# Design review: a minibinder for a Methanobrevibacter replication protein A C-terminal domain-containing protein

Target sequence: MINITRNEEVVLNQIKIYAIEYPEGVPVNILRKELGFHEYDLVHILEELQDKGLVVFKDNTAQLSESEKEINTVNSKKDLEELELNQKEKDSYKLIQELVDDRNLVSKYTLEGHLLYGDLELSNFRMYHIILSLQNKGLLKSIDKDDGEYYLLVE

Starting binder sequence: MSKKEELKEEIKKVIEDFKKNHPEKYEKLIKNRNFILMMELLEKKDSEKFLKWFLENLKEFLKYMIR

Here is the predicted structure of the unmutated complex.
Amino acid sequence: MINITRNEEVVLNQIKIYAIEYPEGVPVNILRKELGFHEYDLVHILEELQDKGLVVFKDNTAQLSESEKEINTVNSKKDLEELELNQKEKDSYKLIQELVDDRNLVSKYTLEGHLLYGDLELSNFRMYHIILSLQNKGLLKSIDKDDGEYYLLVE
Amino acid sequence: MSKKEELKEEIKKVIEDFKKNHPEKYEKLIKNRNFILMMELLEKKDSEKFLKWFLENLKEFLKYMIR
Repeated sequence: MINITRNEEVVLNQIKIYAIEYPEGVPVNILRKELGFHEYDLVHILEELQDKGLVVFKDNTAQLSESEKEINTVNSKKDLEELELNQKEKDSYKLIQELVDDRNLVSKYTLEGHLLYGDLELSNFRMYHIILSLQNKGLLKSIDKDDGEYYLLVE
Repeated sequence: MSKKEELKEEIKKVIEDFKKNHPEKYEKLIKNRNFILMMELLEKKDSEKFLKWFLENLKEFLKYMIR
């Protein structure tokens, strides 16, 4: 049984989807564009998947390696380090934990303002990439309420 | 008066007008966690880009408070 992060699961599943179109391997640029990862972060995930024997990553392409191994996705709050989050995602996640109320909610404006103009000083592109990544990992959720848009920190 | 100072004065005016026109909702606003956090950010940051963003989003936030 091979343990993978949710981030690794998302990438692996996208490679499976694209395998029909790209039988010789999915270009990293296609995966990055579809998934919204920074290229450096995507390469790190692909290297981890390759080390686990799930993907062949070479020549800036990725393809499935072996289909017979059992996979377990780790999704525990205490296992954040095992989620293979990059440093900016970790810093953003910690900031979100500080901003949420006792219902784990924070308004869109408050969160985005603190990501863009707080100590992290993210660009718009980097901010949306991180928010999407956390959502894809099951750590964050968009909630529309009558009094505005919110993010929910998933426990 | 610099553009930053103009933006700061406009932010102050928007909040003061809201207090004057909606005093009961103003009492709720000053206790709202998200408003408090944004005002704390305003105390630390004053770039022109931030102040423009803040003013726009403040107006939207207050509009929801009236509803």

The site was a largely helical surface of the target, taking in Glu98, Leu99 and the stretch from Tyr109 to Tyr117, along with neighbouring loops. The 67-residue binder faced it with its third and fourth helices. All mutations were in the binder, and residues numbered 95 or higher belong to the target. The structures and outcomes described here are model predictions that have not been verified by experiment.

## Helix 3 and the C-terminus

Step 1 combined Arg33 to Phe with Leu41 to Ile, both in helix 3. If tested, this variant should come out far behind the starting design. Arg33 had hydrogen-bonded to the target backbone at Glu98, Leu99 and Val100, which phenylalanine cannot do, while Leu41 had rested against Gly113, His114 and Tyr117. The variant had no reliable placement on the target, and the two effects could not be separated.

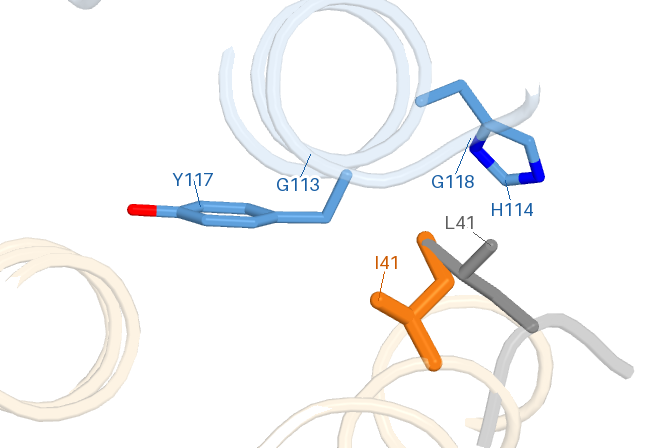
Leu41 to Ile, with the old side chain in gray, the new one in orange, and target Gly113, His114, Tyr117 and Gly118 in blue. In every panel, a dashed line is a polar contact in that particular model; only those that persist from model to model count as bonds in the text.

Step 2 paired Arg33 to Asn with Arg67 to Pro, and made the predicted interaction much weaker than that of the running best, still the starting design. Asparagine lacks arginine's reach and charge, and the terminal Arg67 had only grazed target Asp146. Position 33 was therefore the likelier cause, though it was not isolated.

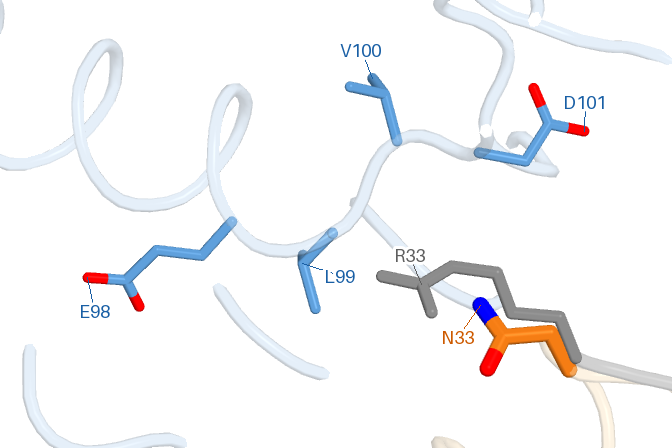
Arg33 to Asn, beside target Glu98, Leu99, Val100 and Asp101.

## Helix 4 against target Tyr109 and Thr110

Following Phe54 to Ala and Glu60 to Leu in step 3, the binder was predicted to bind more strongly, and both mutations were carried forward. Position 54 had no consistent target contact before or after. Leu60 lay against target Tyr109, which Glu60 had only brushed, plausibly because a nonpolar side chain suits an aromatic ring. Either mutation could have produced the gain.

The binder also shifted. Its Arg33 gave up backbone hydrogen bonds to Glu98 and Leu99 and its contact with Asp101, forming a salt bridge to Glu98 instead. Binder Lys44 paired with Asp119, and Leu41 reached Gly118.

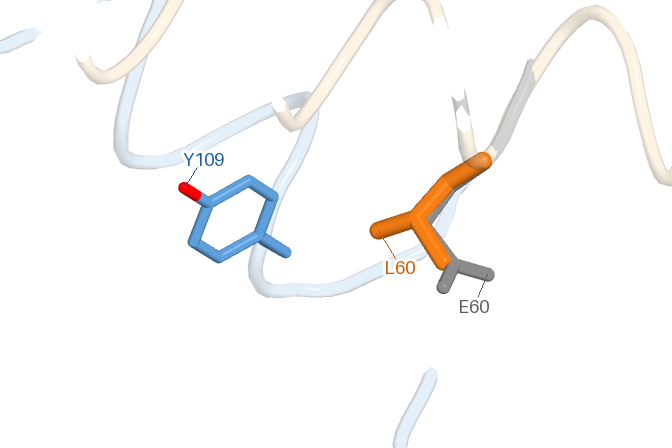
Glu60 to Leu beside target Tyr109, with the old binder laid onto the new pose.

Step 4, Trp53 to Met, should fall far behind the new running best in a test. Trp53 had hydrogen-bonded to the backbone of target Tyr109 and spread across that residue, Thr110, Gly113, His114 and Tyr117. Methionine offers neither the broad ring nor its NH donor, which probably explained why no dependable complex emerged.

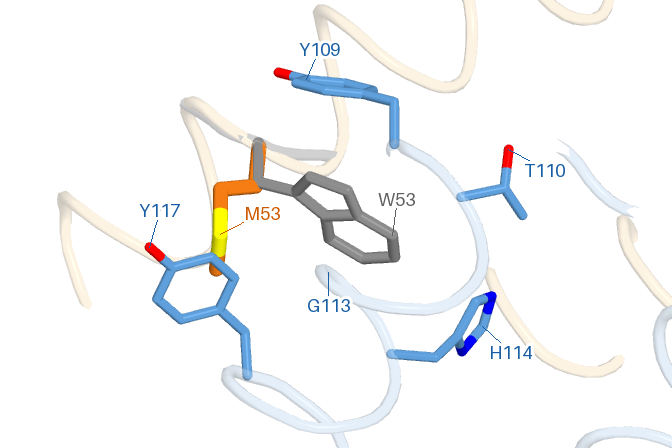
Trp53 to Met, overlaid on the earlier pose, with target Tyr109, Thr110, Gly113, His114 and Tyr117.

In step 5, Asn57 to Leu made the modelled interaction much weaker. Asn57 had sat against target Tyr109 and Thr110 and hydrogen-bonded to the latter. Leucine is similar in size but cannot make that bond, suggesting that the polar amide mattered.

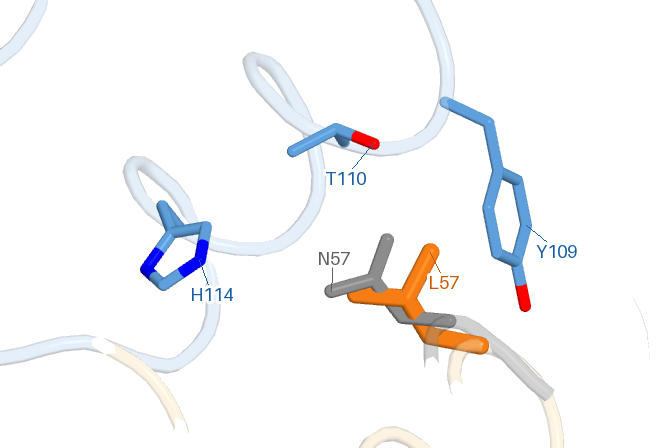
Asn57 to Leu, near target Tyr109, Thr110 and His114.

## The surface around target Glu98 and His114

After Arg33 to Leu in step 6, the binder was expected to bind far more weakly. The mutation removed the salt bridge to target Glu98, and a hydrocarbon side chain was presumably a poor neighbour for that carboxylate.

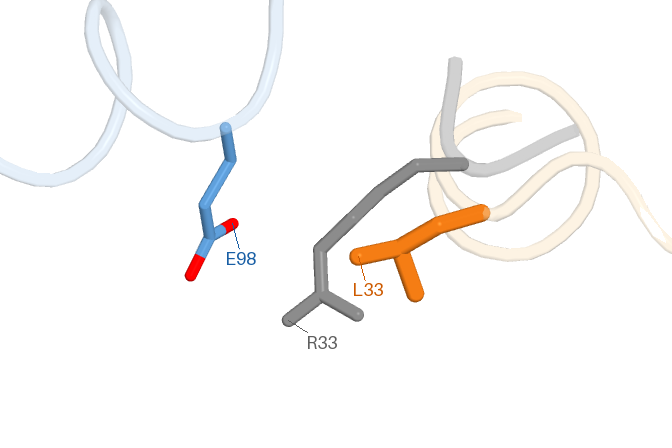
Arg33 to Leu, overlaid on the earlier pose, with target Glu98.

Step 7 changed Leu37 to Phe in helix 3, and a test should place it far below the running best. Leu37 had made only light contact with target Leu95, Glu98, Leu99 and His114. The space between them may have been unable to take a rigid aromatic ring.

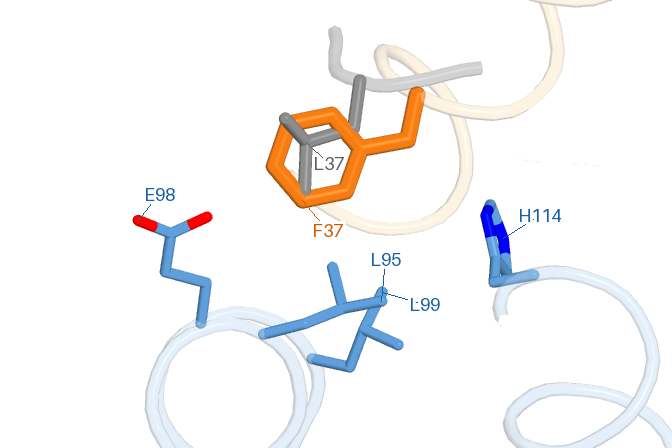
Leu37 to Phe, among target Leu95, Glu98, Leu99 and His114.

Step 8 combined Asn34 to Trp with Trp53 to Met, and greatly weakened the computed interaction. Asn34, in helix 3, had skimmed target Leu99, Thr110 and His114. A tryptophan there did not make up for the one removed from helix 4, but since Met53 had already failed alone, the effect of Trp34 itself remained unknown.

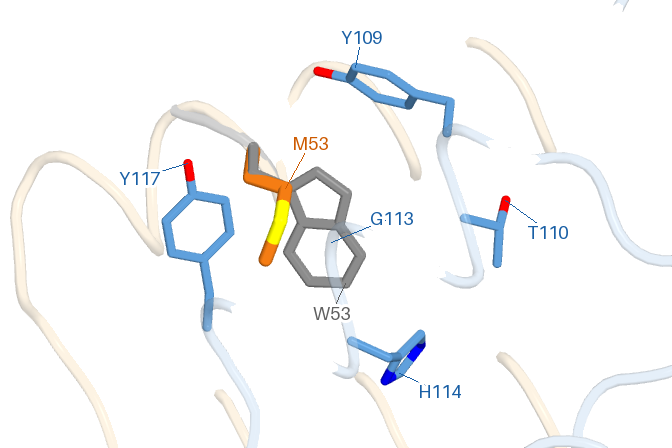
Trp53 to Met in the double variant, overlaid on the earlier pose, with target Tyr109, Thr110, Gly113, His114 and Tyr117.

## The connecting loop and its flanking helices

With Asp46 to Asn in step 9, the binder was predicted to bind about as strongly as before, and the mutation was not kept. Neither side chain at this loop position engaged the target consistently. Neighbouring Lys45 lost its contact with target Tyr117 at no evident cost.

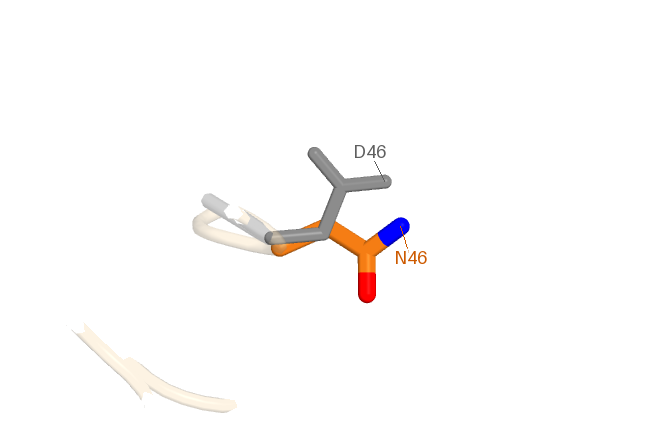
Asp46 to Asn, with no target residue close enough to be drawn.

If Arg33 to Ser, step 10, were tested, it should trail the running best by a wide margin. Serine is polar but short and neutral, and could not replace the salt bridge to target Glu98. Polarity alone appeared insufficient here.

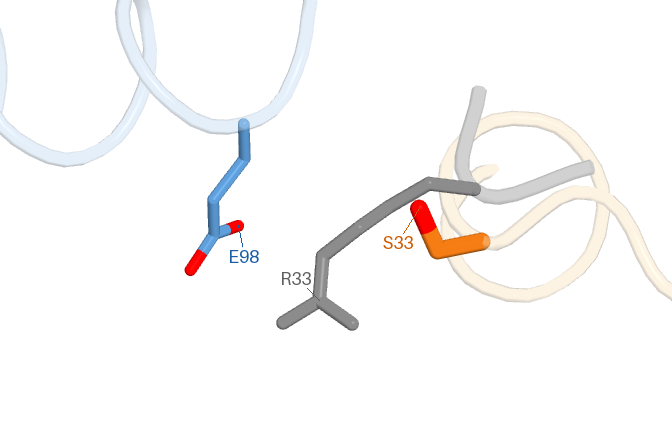
Arg33 to Ser, overlaid on the earlier pose, with target Glu98.

Step 11 joined Leu37 to Gly with Arg67 to Ser, making the predicted interaction much weaker. Arg67 had no stable target contact by then, so suspicion fell on Gly37, without proof. Glycine removed the side chain facing target Leu99 and His114, and it also tends to destabilize helices.

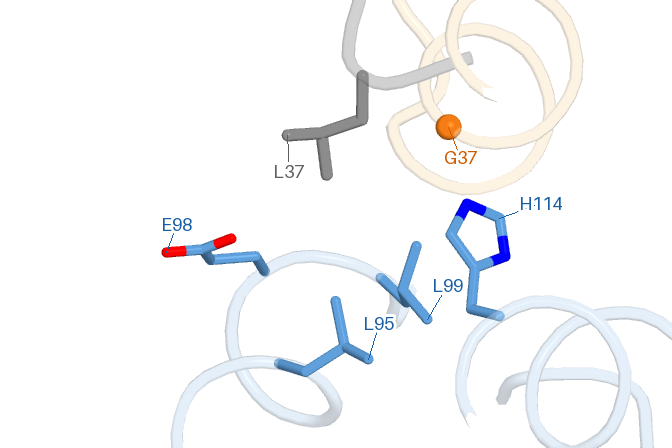
Leu37 to Gly, near target Leu95, Glu98, Leu99 and His114.

Following Asn57 to Phe in step 12, modelled binding was far weaker. Like leucine, phenylalanine could not hydrogen-bond to target Thr110, and its larger nonpolar surface apparently offered no compensation.

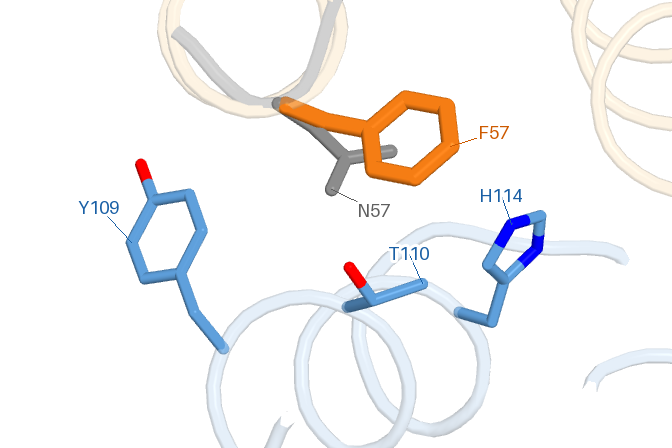
Asn57 to Phe, overlaid on the earlier pose, with target Tyr109, Thr110 and His114.

Step 13, Lys45 to Ile in the loop, should come out far behind the running best if tested. Lys45 had lain along target Tyr117 and Gly118 and formed a salt bridge with Glu121. Isoleucine is branched and uncharged, so lost reach, lost charge or both could have been responsible.

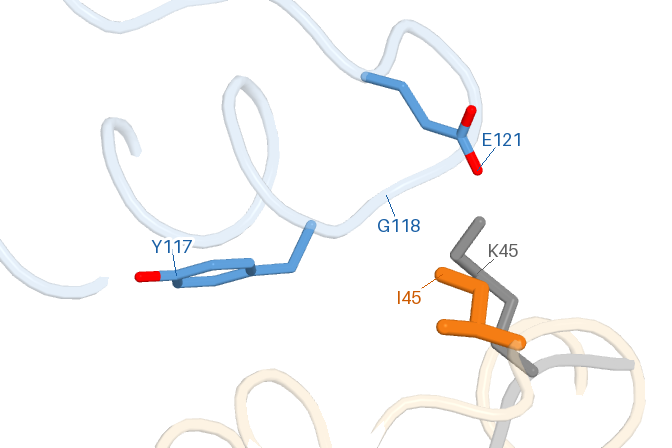
Lys45 to Ile, overlaid on the earlier pose, with target Tyr117, Gly118 and Glu121.

## Charged positions on helices 3 and 1

In step 14, Arg33 to Lys made the predicted interaction stronger, and this variant became the running best. Lys33 only brushed target Glu98, where arginine had formed a salt bridge, so the contacts did not explain the gain. Lysine did retain the positive charge that Phe, Asn, Leu and Ser lacked, suggesting that charge near this acidic patch mattered more than a particular bridge.

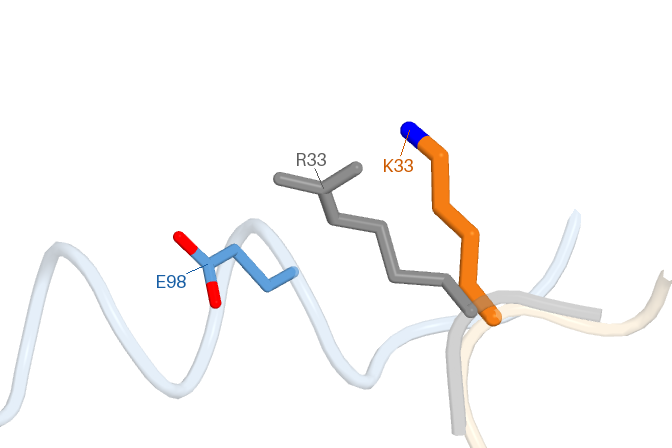
Arg33 to Lys, beside target Glu98.

After Glu9 to Lys in step 15, expected binding was about the same, and Glu9 was retained. This helix 1 position made no lasting target contact with either charge, consistent with its lack of effect.

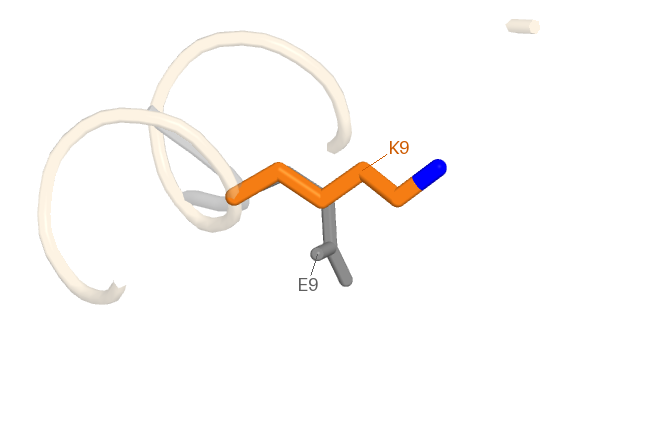
Glu9 to Lys, with no target residue near enough to be drawn.

## Helices 3 and 4 along target Tyr109 to Gly118

Step 16 repeated Asn57 to Leu, now alongside Lys33, and in a test it should finish far behind the running best. Asn57 had still been hydrogen-bonded to target Thr110, and losing that bond was again the likely cause.

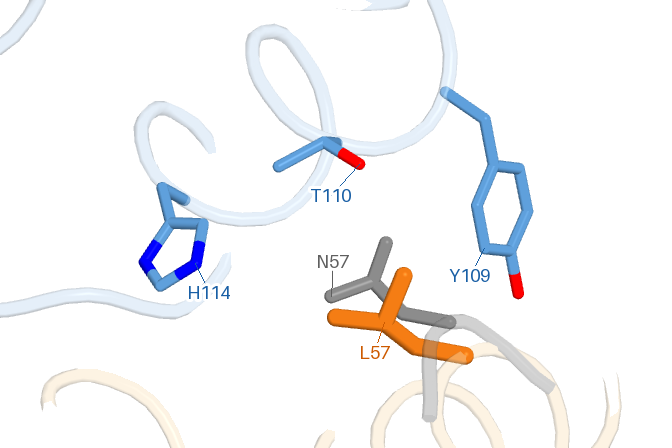
Asn57 to Leu, with target Tyr109, Thr110 and His114.

In step 17, Leu41 to Ala made the computed interaction much weaker. Leu41 had covered target Gly118. Glycine leaves its backbone open to close packing, and alanine was probably too short to reach it.

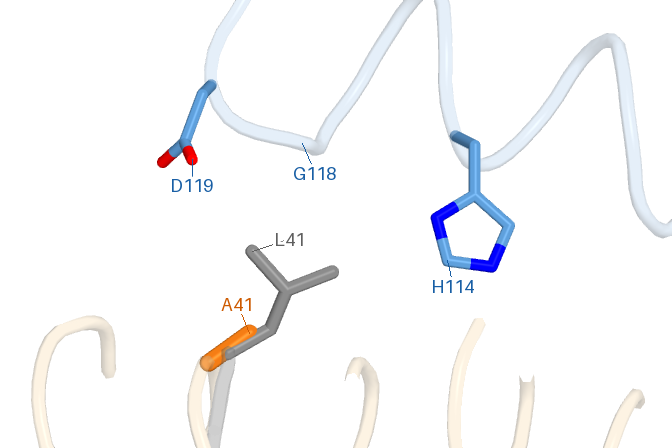
Leu41 to Ala, overlaid on the earlier pose, with target His114, Gly118 and Asp119.

Following Phe61 to Met in step 18, the binder was predicted to bind more strongly, and the mutation was kept. Neither residue at this helix 4 position held a steady contact with the target. Elsewhere, binder Asn34 gained a hydrogen bond to His114, and Lys45 gained one to the Tyr117 backbone while leaving Gly118. Binder Asn57 lost its packing against Tyr109 and Thr110 but kept its hydrogen bond. The benefit seemed indirect, perhaps arising from repacking within the binder.

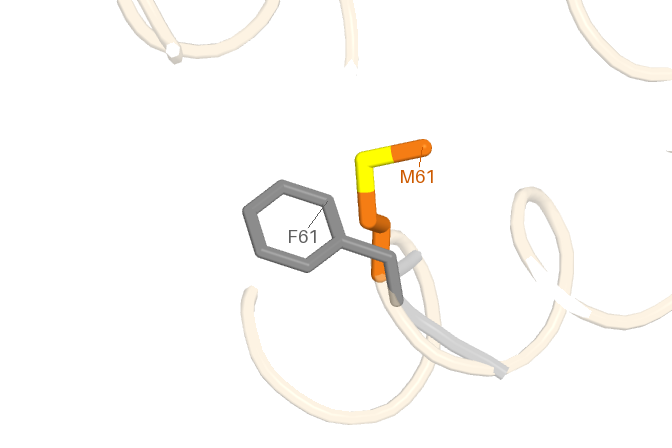
Phe61 to Met, with no target residue close enough to be shown.

Step 19, Leu37 to Gln, should land far behind the running best if tested. Leu37 had by then settled against target His114, and with a polar amide there the binder could not be placed reliably. Together with the Phe and Gly variants, this suggested a need for a medium-sized aliphatic side chain.

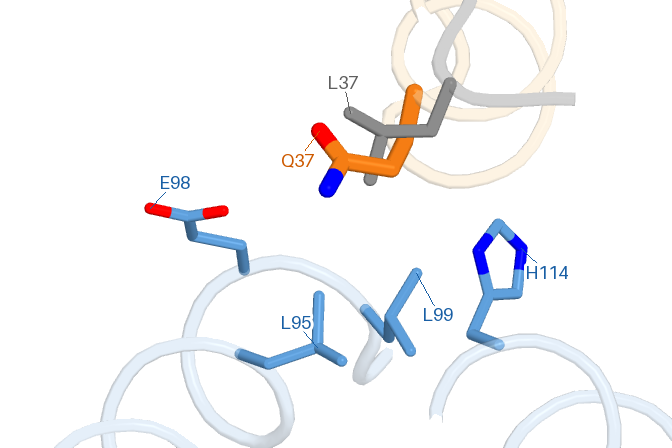
Leu37 to Gln, near target Leu95, Glu98, Leu99 and His114.

## The whole interface

The best design came from step 18 and carried Arg33 to Lys, Phe54 to Ala, Glu60 to Leu and Phe61 to Met. It was predicted to bind far better than the start, with a confidently modelled interface.

Final binder sequence: MSKKEELKEEIKKVIEDFKKNHPEKYEKLIKNKNFILMMELLEKKDSEKFLKWALENLKLMLKYMIR

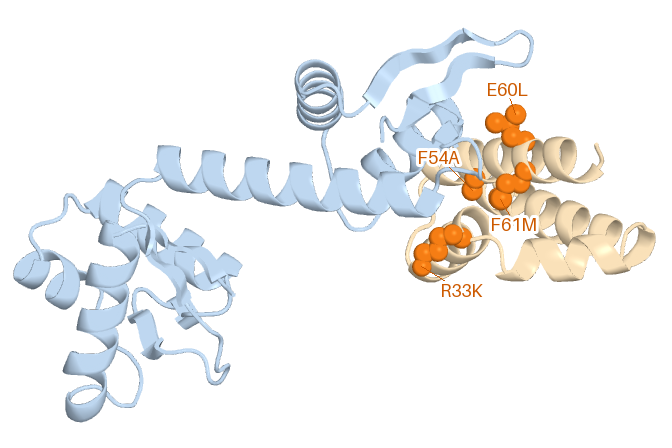
The final complex, with the target in pale blue, the binder in pale orange, and side chains that differ from the start as orange spheres.

The predictions favored a binder centred on Trp53, spanning the target helix from Tyr109 to Tyr117, with Asn57 hydrogen-bonded to Thr110 and leucines at 37 and 41 against His114 and Gly118. Around that centre they favored a positive residue at 33 near target Glu98, with lysine ahead of arginine, and Lys45 beside Tyr117. Binder Asn34 at His114, Lys44 at Asp119, Lys49 and Phe50 at Tyr117, and Glu56 at Tyr109 completed the interface, though none was varied alone. Met61 and the Ala54 and Leu60 pair were also preferred, despite lying outside the final set of contacts.

The predictions argued against neutral residues at 33, nonpolar ones at 57, methionine at 53, alanine at 41, isoleucine at 45, and aromatic or polar side chains at 37.